The starting design is a 93-residue helical minibinder that lays its first and third helices against an HTH arsR-type domain-containing protein from Bacillota.

Target: MNHIQNAKVFKALCDPKRLAIIELLTNGEQCACVLLEQLDLTQSGLSYHMKILVESQLVQSRQEGKWMYYQISTEGRMAAVELLLAITATK

Starting design: GAEEQLLDLLQAFYNMLNDELKIAKKLLKKGGPFAEIIKKIIKTLKKMIKKGKKFIKKLKKGEMTPADLAEFEILETIIDEIENALDEIKANQ

Computed backbone of the complex, before any changes:
């Protein structure tokens, strides 16, 4: 079990700004520009938070031209649930 | 690869620190009852900016150690706390 990699999911969730970002993404894929308009974040602050969310695999990104788009990863979401169940399973 | 992803994260972290410093200085200029805590936040951000520069230099030289990574993870926790504190100050000032 890779504790370093597994901890990245919980690090990503352990922040009110990142939880607010995830909530907005429940409405579907969003442009970074839309996220900036709806959140009180600088462009660099948003970029930082999104790198943490993408590294956790909870969020996936795509680039179209100069614009970044983000959405919740269905596979990442399910893997996070399975991870929590696995690491807390009693024997 | 993994080194390029870490460099991108360190750059974003460094840029965020500078943005938060600008926000903190603006709030201090605005005045209000939180001046002493804002001054402490500014002092902390300046120290973190120096450390962030150092991490970027070390990574580019291939000199970043596991101890450096552990320190960086602590700083990530601190910037999250500072961001939240400045949000609360902005809301109450």
């Amino acid at each position: 079990m890779n504790h370093i990699q597994n901890a990245k999911v919980f690090k990503a969730l352990c922040d009110p700004k990142r939880l607010a970002i995830i909530e907005l993404l429940t409405n579907g894929e969003q442009c970074a520009c839309v996220l900036l308009e709806q959140l009180d974040l600088t462009q660099s602050g948003l970029s930082y938070h999104m790198k943490i969310l993408v590294e956790s695999q909870l969020v996936q990104s795509r680039q179209e031209g100069k614009w970044m788009y983000y959405q919740i990863s269905t596979e990442g979401r399910m893997a996070a649930v399975e991870l929590l169940l696995a690491i807390t399973a009693t024997k | 690869g993994a080194e390029e992803q870490l460099l991108d994260l360190l750059q974003a972290f460094y840029n965020m620190l500078n943005d938060e410093l600008k926000i903190a200085k603006k709030l201090l200029k605005k005045g209000g009852p939180f001046a002493e805590i804002i001054k402490k936040i500014i002092k902390t951000l300046k120290k973190m900016i120096k450390k962030g520069k150092k991490f970027i230099k070390k990574l580019k030289k291939g000199e970043m150690t596991p101890a450096d990574l552990a320190e960086f993870e602590i700083l990530e926790t601190i910037i999250d706390e500072i961001e939240n504190a400045l949000d609360e100050i902005k809301a109450n000032q």

Every structure and outcome here reflects a computed view of the interface, and none comes from a laboratory measurement.

The binder's Leu9, Ala12, Phe13 and Met16 on helix 1, with Glu76 and Ile79 on helix 3, gather around target Tyr48. Farther along helix 3, Asp80, Asp87 and Lys90 pair with target Arg18, Lys17 and Asp40, respectively. Below, residues belong to the binder unless marked as the target's. Each variant is built on the running best and compared with it, beginning with this design.

A12W is likely a major setback. Ala12 on helix 1 nestles against target Tyr48 and Lys51, and with tryptophan there the binder can no longer be placed reliably. The bulky indole probably does not fit between the two surfaces, so alanine stays.

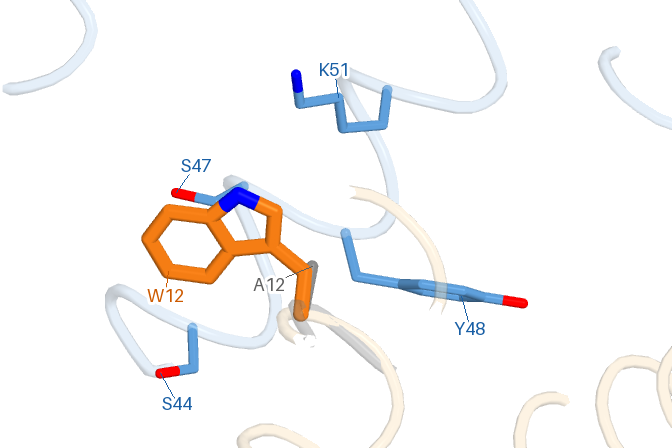
A12W beside target Ser44, Ser47, Tyr48 and Lys51, with the old side chain in gray, the new one in orange and target residues in blue. Each close-up shows one of several predicted models, with close polar atoms joined by dashes; some don't hold up in repeat predictions, and the text doesn't count them.

Binding after D19N+E76D is predicted to be weaker. On helix 1, Asn19 keeps the hydrogen bond to target Thr42 but loses the one to target Ser44. The shorter Asp76 still forms a salt bridge with target Lys11 and hydrogen-bonds to target Tyr48, yet Leu9 comes away from that ring and Met16 from target Gly45. Either change could be responsible, and neither is kept.

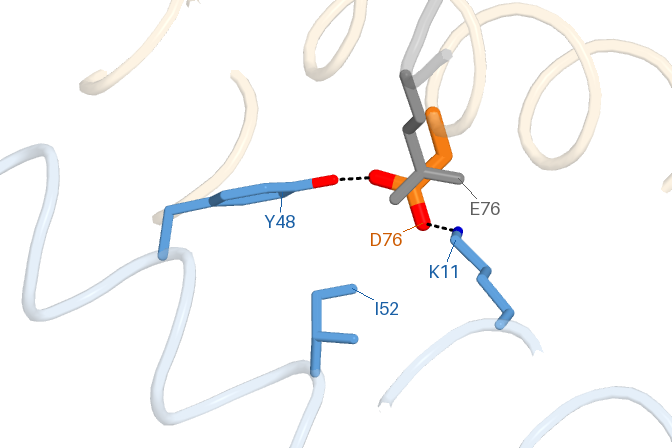
E76D with target Lys11, Tyr48 and Ile52.

Here D80F keeps modelled binding about steady. Asp80 pairs with target Arg18 but also lies near the like charge of target Asp15. Phenylalanine instead rests against target Asp15 and Pro16, while Ile79 leaves target Tyr48 and Glu83 loses its hydrogen bond to target His49. Gains and losses may cancel, and Asp80 stays.

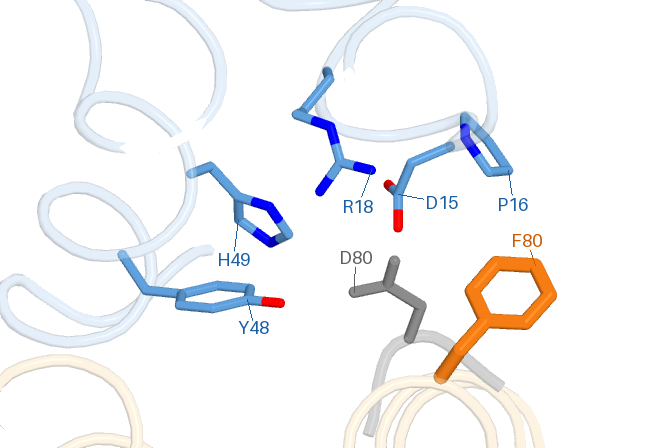
D80F among target Asp15, Pro16, Arg18, Tyr48 and His49.

For D8N+E76Q, predicted binding is essentially unchanged from the running best. Position 8 on helix 1 only grazes target Lys51 either way. Neutral Gln76 keeps the hydrogen bond to target Tyr48 and gives up the salt bridge to target Lys11, which Glu73 takes over, perhaps in compensation. The pair is not adopted.

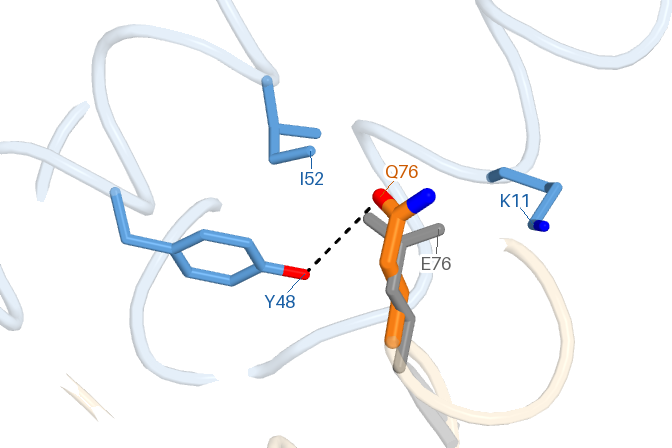
E76Q near target Lys11, Tyr48 and Ile52.

With A12V, the complex is expected to hold much as before. Valine retains alanine's contacts and reaches target Ser47, while Met16 picks up target Ser44. The site seems to accept a little more bulk without rewarding it, and Ala12 remains.

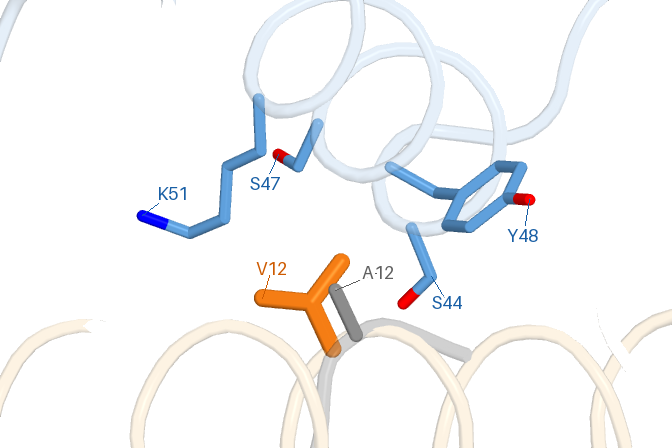
A12V beside target Ser44, Ser47, Tyr48 and Lys51.

The computed outcome of F13I+E83K is a large loss in engagement of the target. Phe13 ordinarily leans on target Tyr48, and Glu83 on helix 3 hydrogen-bonds to target His49, but this variant finds no dependable docking arrangement and is dropped. Lysine may be repelled by nearby target Lys17, although losing the aromatic ring could also matter.

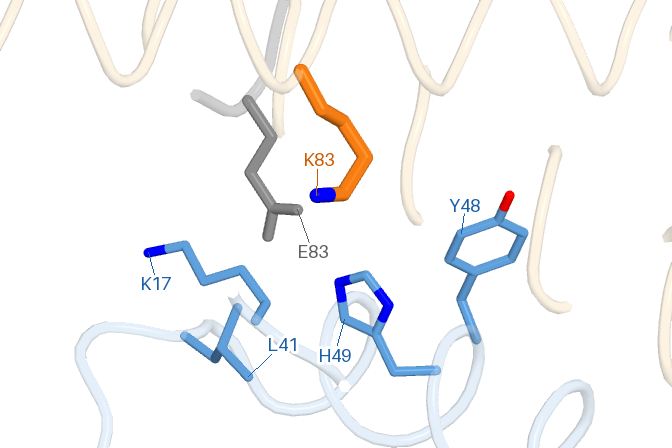
E83K with target Lys17, Leu41, Tyr48 and His49.

F13Q+D87Q is likely a setback. Gln13 still touches target Tyr48, now with a polar amide, and Asp80 gains a hydrogen bond to that tyrosine. Gln87 trades the salt bridge with target Lys17 for simple packing and bonds to the backbone of target Asp40. The lost charge pair or the lost ring could explain the decline, and both changes are discarded.

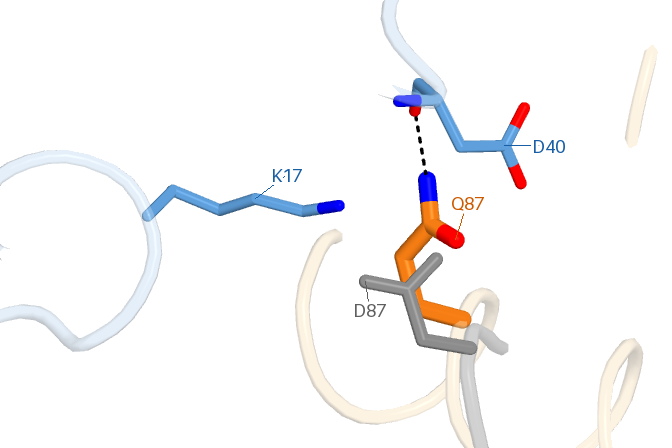
D87Q with target Lys17 and Asp40.

Binding after L17A+E76Q is predicted to be stronger. Position 17 on helix 1 has no lasting contact with the target as either residue. Gln76 lies against target Tyr48 without glutamate's polar bonds, Glu73 again pairs with target Lys11, and Leu9 reaches target Ile52. Since E76Q made little difference alongside D8N, Ala17 may help by letting the helices settle differently, but neither change is tested alone. Both enter the running best.

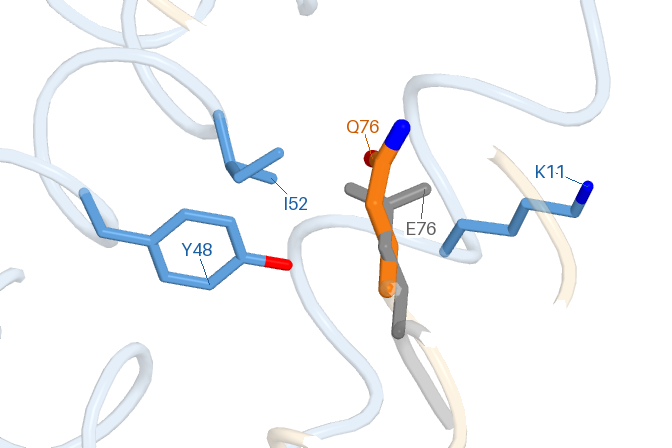
E76Q alongside target Lys11, Tyr48 and Ile52.

Here Q76Y+D80V sharply lowers modelled binding. Tyr76 extends from target Tyr48 to target Ile52, and Val80 meets target Tyr48 and His49 but cannot form the salt bridge to target Arg18. Meanwhile Leu9 loses target Ile52 and Asp19 its hydrogen bond to target Thr42, suggesting that the new packing on helix 3 displaces helix 1. The variant is set aside.

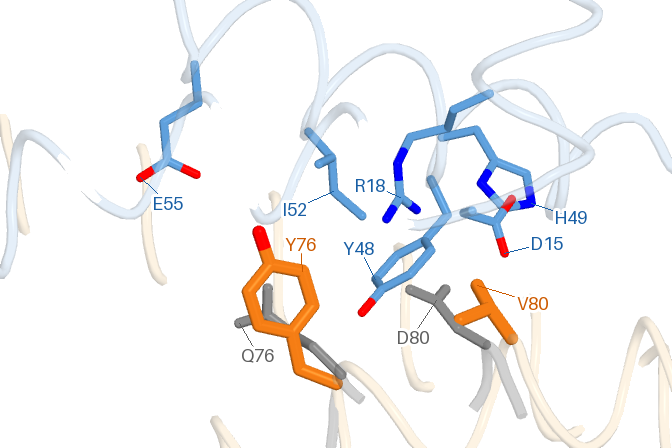
Q76Y+D80V among target Asp15, Arg18, Tyr48, His49 and Ile52.

For D8W+D80V, predicted binding deteriorates greatly. Trp8 touches target Lys51 as Asp8 does, while Val80 exchanges the bridge to target Arg18 for contact with target His49. Asp19 also slips off target Thr42. The running best stands, and suspicion falls on the recurring D80V, though it is never tested alone.

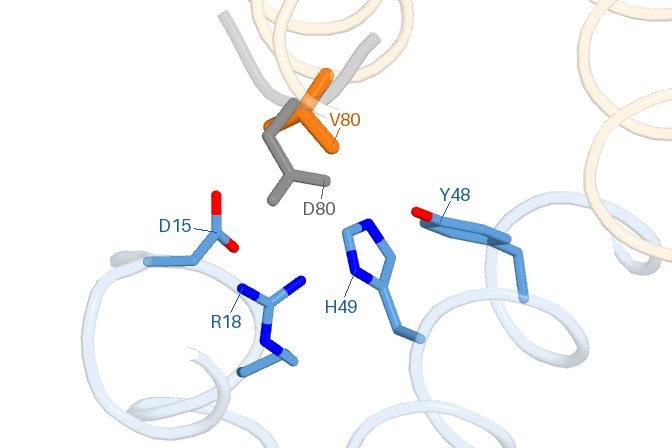
D80V with target Asp15, Arg18, Tyr48 and His49.

Owing to M16F, the complex is expected to strengthen. Met16 covers target Gly45 and Tyr48, and phenylalanine extends that coverage to target Ser44 and His49. Glycine's lack of a side chain plausibly leaves a hollow that a flat, rigid ring fills well. Although Asp19 loses its hydrogen bond to target Thr42 and Gln76 eases off target Tyr48, Phe16 joins the running best.

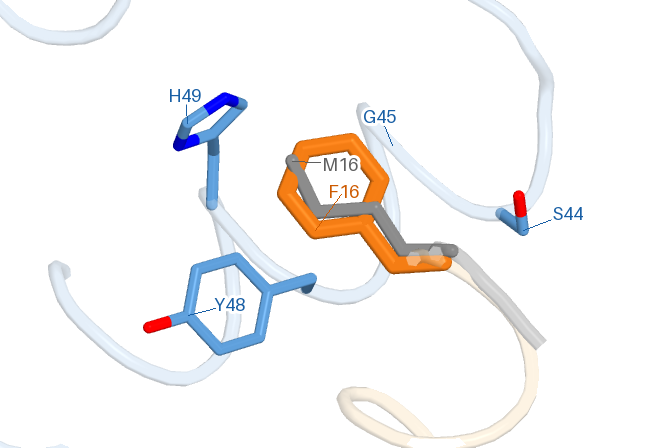
M16F beside target Ser44, Gly45, Tyr48 and His49.

The computed outcome of Q76F is a loss in engagement. Gln76 now only skims target Tyr48 and Ile52. Phenylalanine presses on that tyrosine, while Leu9 and Phe13 lose contact with it. The new ring appears to compete with helix 1 for the same surface, so Gln76 stays.

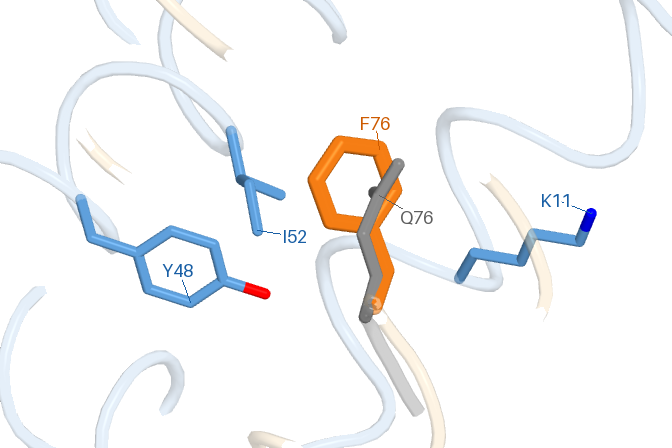
Q76F with target Lys11, Tyr48 and Ile52.

F13R is likely a step backward. Arginine still lies against target Tyr48, and Gln76 and Asp80 gain contact with it, but Leu9 loses target Ile52. A flexible, charged chain is probably a poorer partner for the tyrosine than a ring is. Phe13 is retained.

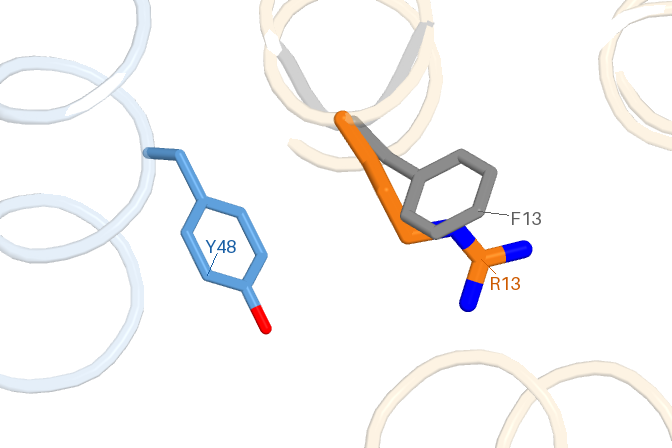
F13R beside target Tyr48.

Binding after F16Y+K90M is predicted to be weaker. Tyr16 preserves most of phenylalanine's packing and hydrogen-bonds to target His49, while Met90 gives up the salt bridge to target Asp40 with nothing in return. The cost may lie in burying a hydroxyl, losing the charge pair, or both. Neither change is kept.

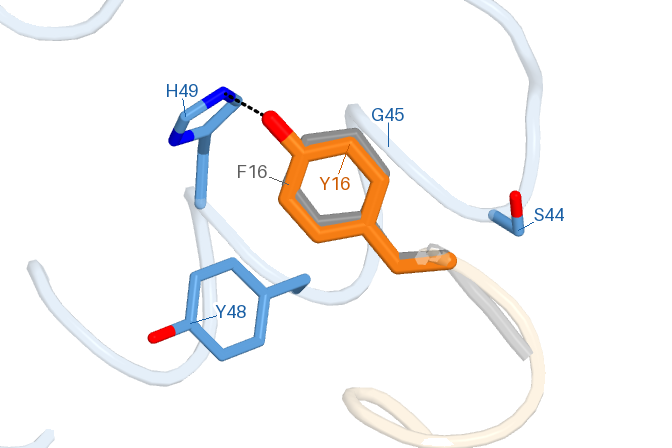
F16Y with target Ser44, Gly45, Tyr48 and His49.

Here A12P+F16M lowers modelled binding. Pro12 touches target Ser47 in place of target Lys51, and Met16 fails to reach target His49. Restoring methionine undoes an earlier gain, and proline, which lacks a backbone amide hydrogen, may also strain helix 1. Ala12 and Phe16 stay.

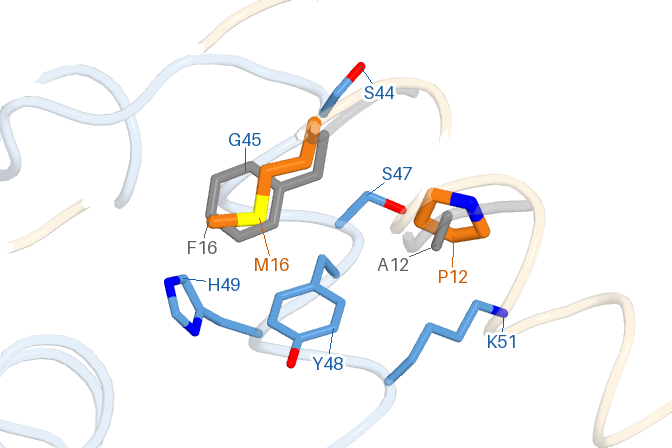
A12P+F16M among target Ser44, Gly45, Ser47, Tyr48, His49 and Lys51.

For Q76F+D80L, predicted binding falls far below the running best. Both new side chains settle on target Tyr48 and Ile52, Leu9 loses those residues, and Ala12 loses the tyrosine. The bridge to target Arg18 disappears too. Because this discarded variant fares worse than Q76F alone, Leu80 seems to add harm in this setting.

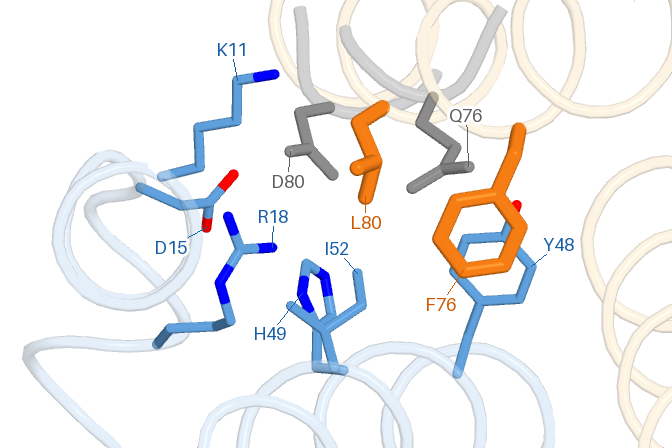
Q76F+D80L with target Lys11, Asp15, Arg18, Tyr48 and Ile52.

With F13H+I23V, the complex is expected to stay about as it was. His13 keeps the contact with target Tyr48, consistent with a preference for aromatic rings here. Shortening Ile23 on helix 1 removes only a glancing touch on target Thr42. The running best is unchanged.

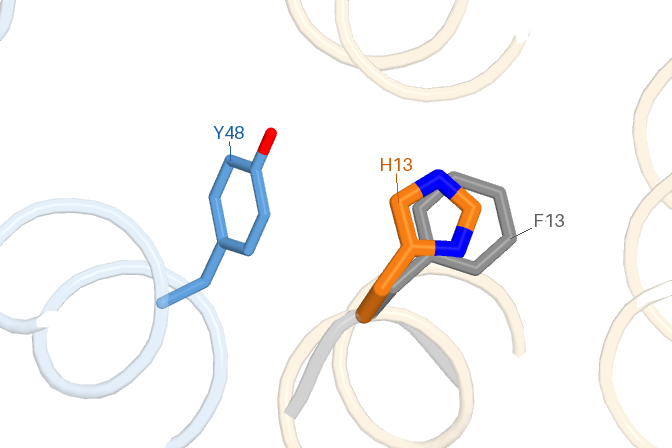
F13H next to target Tyr48.

The computed outcome of N15Q+I79A is reduced engagement. The longer Gln15 on helix 1 settles on target Ser44 as Phe16 leaves it. Ala79 is too short to hold target Tyr48, and Leu9 loses target Ile52. Thinner hydrophobic packing is a plausible cause, though the changes cannot be separated, and both are dropped.

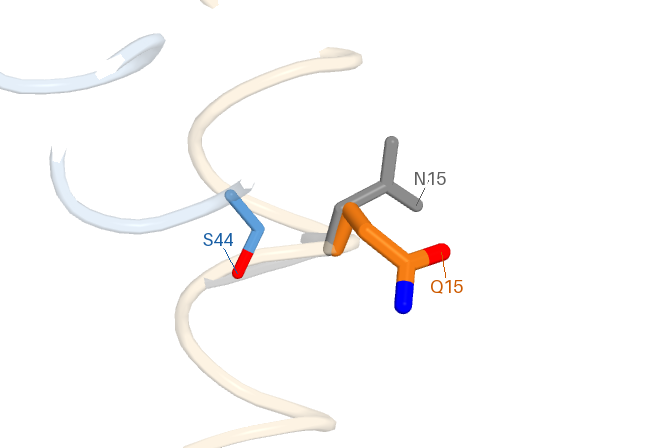
N15Q beside target Ser44.

A35T+Q76M is likely a wash. Position 35 on helix 2 has no lasting contact with the target before or after. Met76 gains packing against target Tyr48 while Leu9 loses target Ile52, apparently an even exchange. Neither change is carried forward.

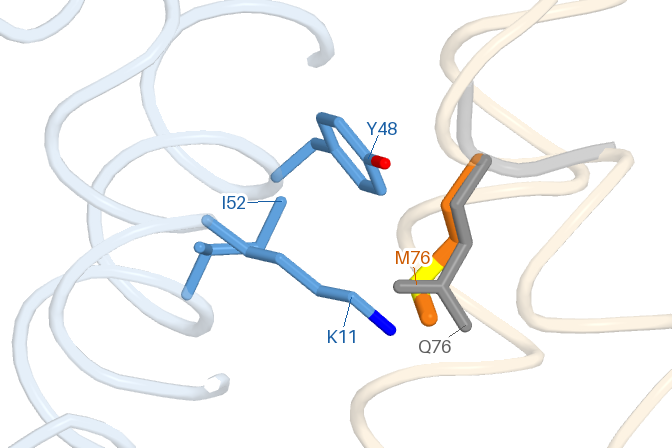
Q76M with target Lys11, Tyr48 and Ile52.

The best design overall carries M16F+L17A+E76Q. Its interface is modelled with confidence, and it is predicted to bind far better than the start.

Final design: GAEEQLLDLLQAFYNFANDELKIAKKLLKKGGPFAEIIKKIIKTLKKMIKKGKKFIKKLKKGEMTPADLAEFEILQTIIDEIENALDEIKANQ

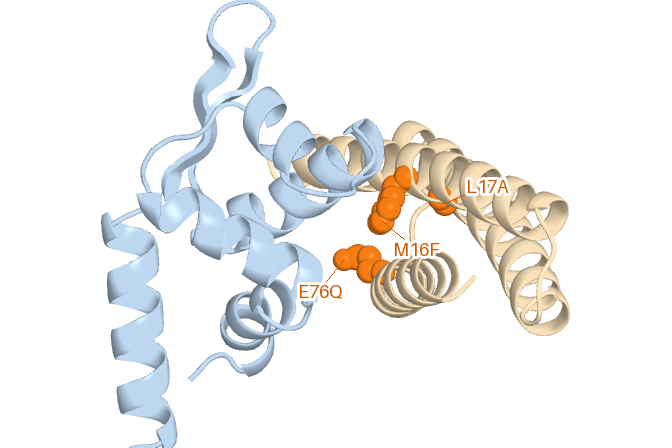
The whole final complex, with the target in pale blue, the binder in pale orange and the side chains changed by M16F+L17A+E76Q as orange spheres.

For this target, the predictions favor a fitted hydrophobic collar around its Tyr48. The binder supplies Leu9 and Ile79, a small residue at 12, an aromatic ring at 13, and phenylalanine at 16, which also spans target Ser44, Gly45 and His49. Position 76 needs no charge, and glutamine or methionine appears to serve.

Around that collar, the favored design keeps polar partners: Asp19 for target Ser44, Asp80 for target Arg18, Glu83 for target His49, Asn84 for target Asp15, Asp87 for target Lys17 and Lys90 for target Asp40. Their individual worth is less certain, since most were changed only in pairs and Asn84 not at all.

The predictions argue against tryptophan at 12, arginine at 13 and aromatic rings at 76. They also cast doubt on lysine at 83 and on valine or leucine at 80, although phenylalanine at 80 is tolerated in the starting design. Above all, they disfavor extra packing from helix 3 that costs helix 1 its hold on the target.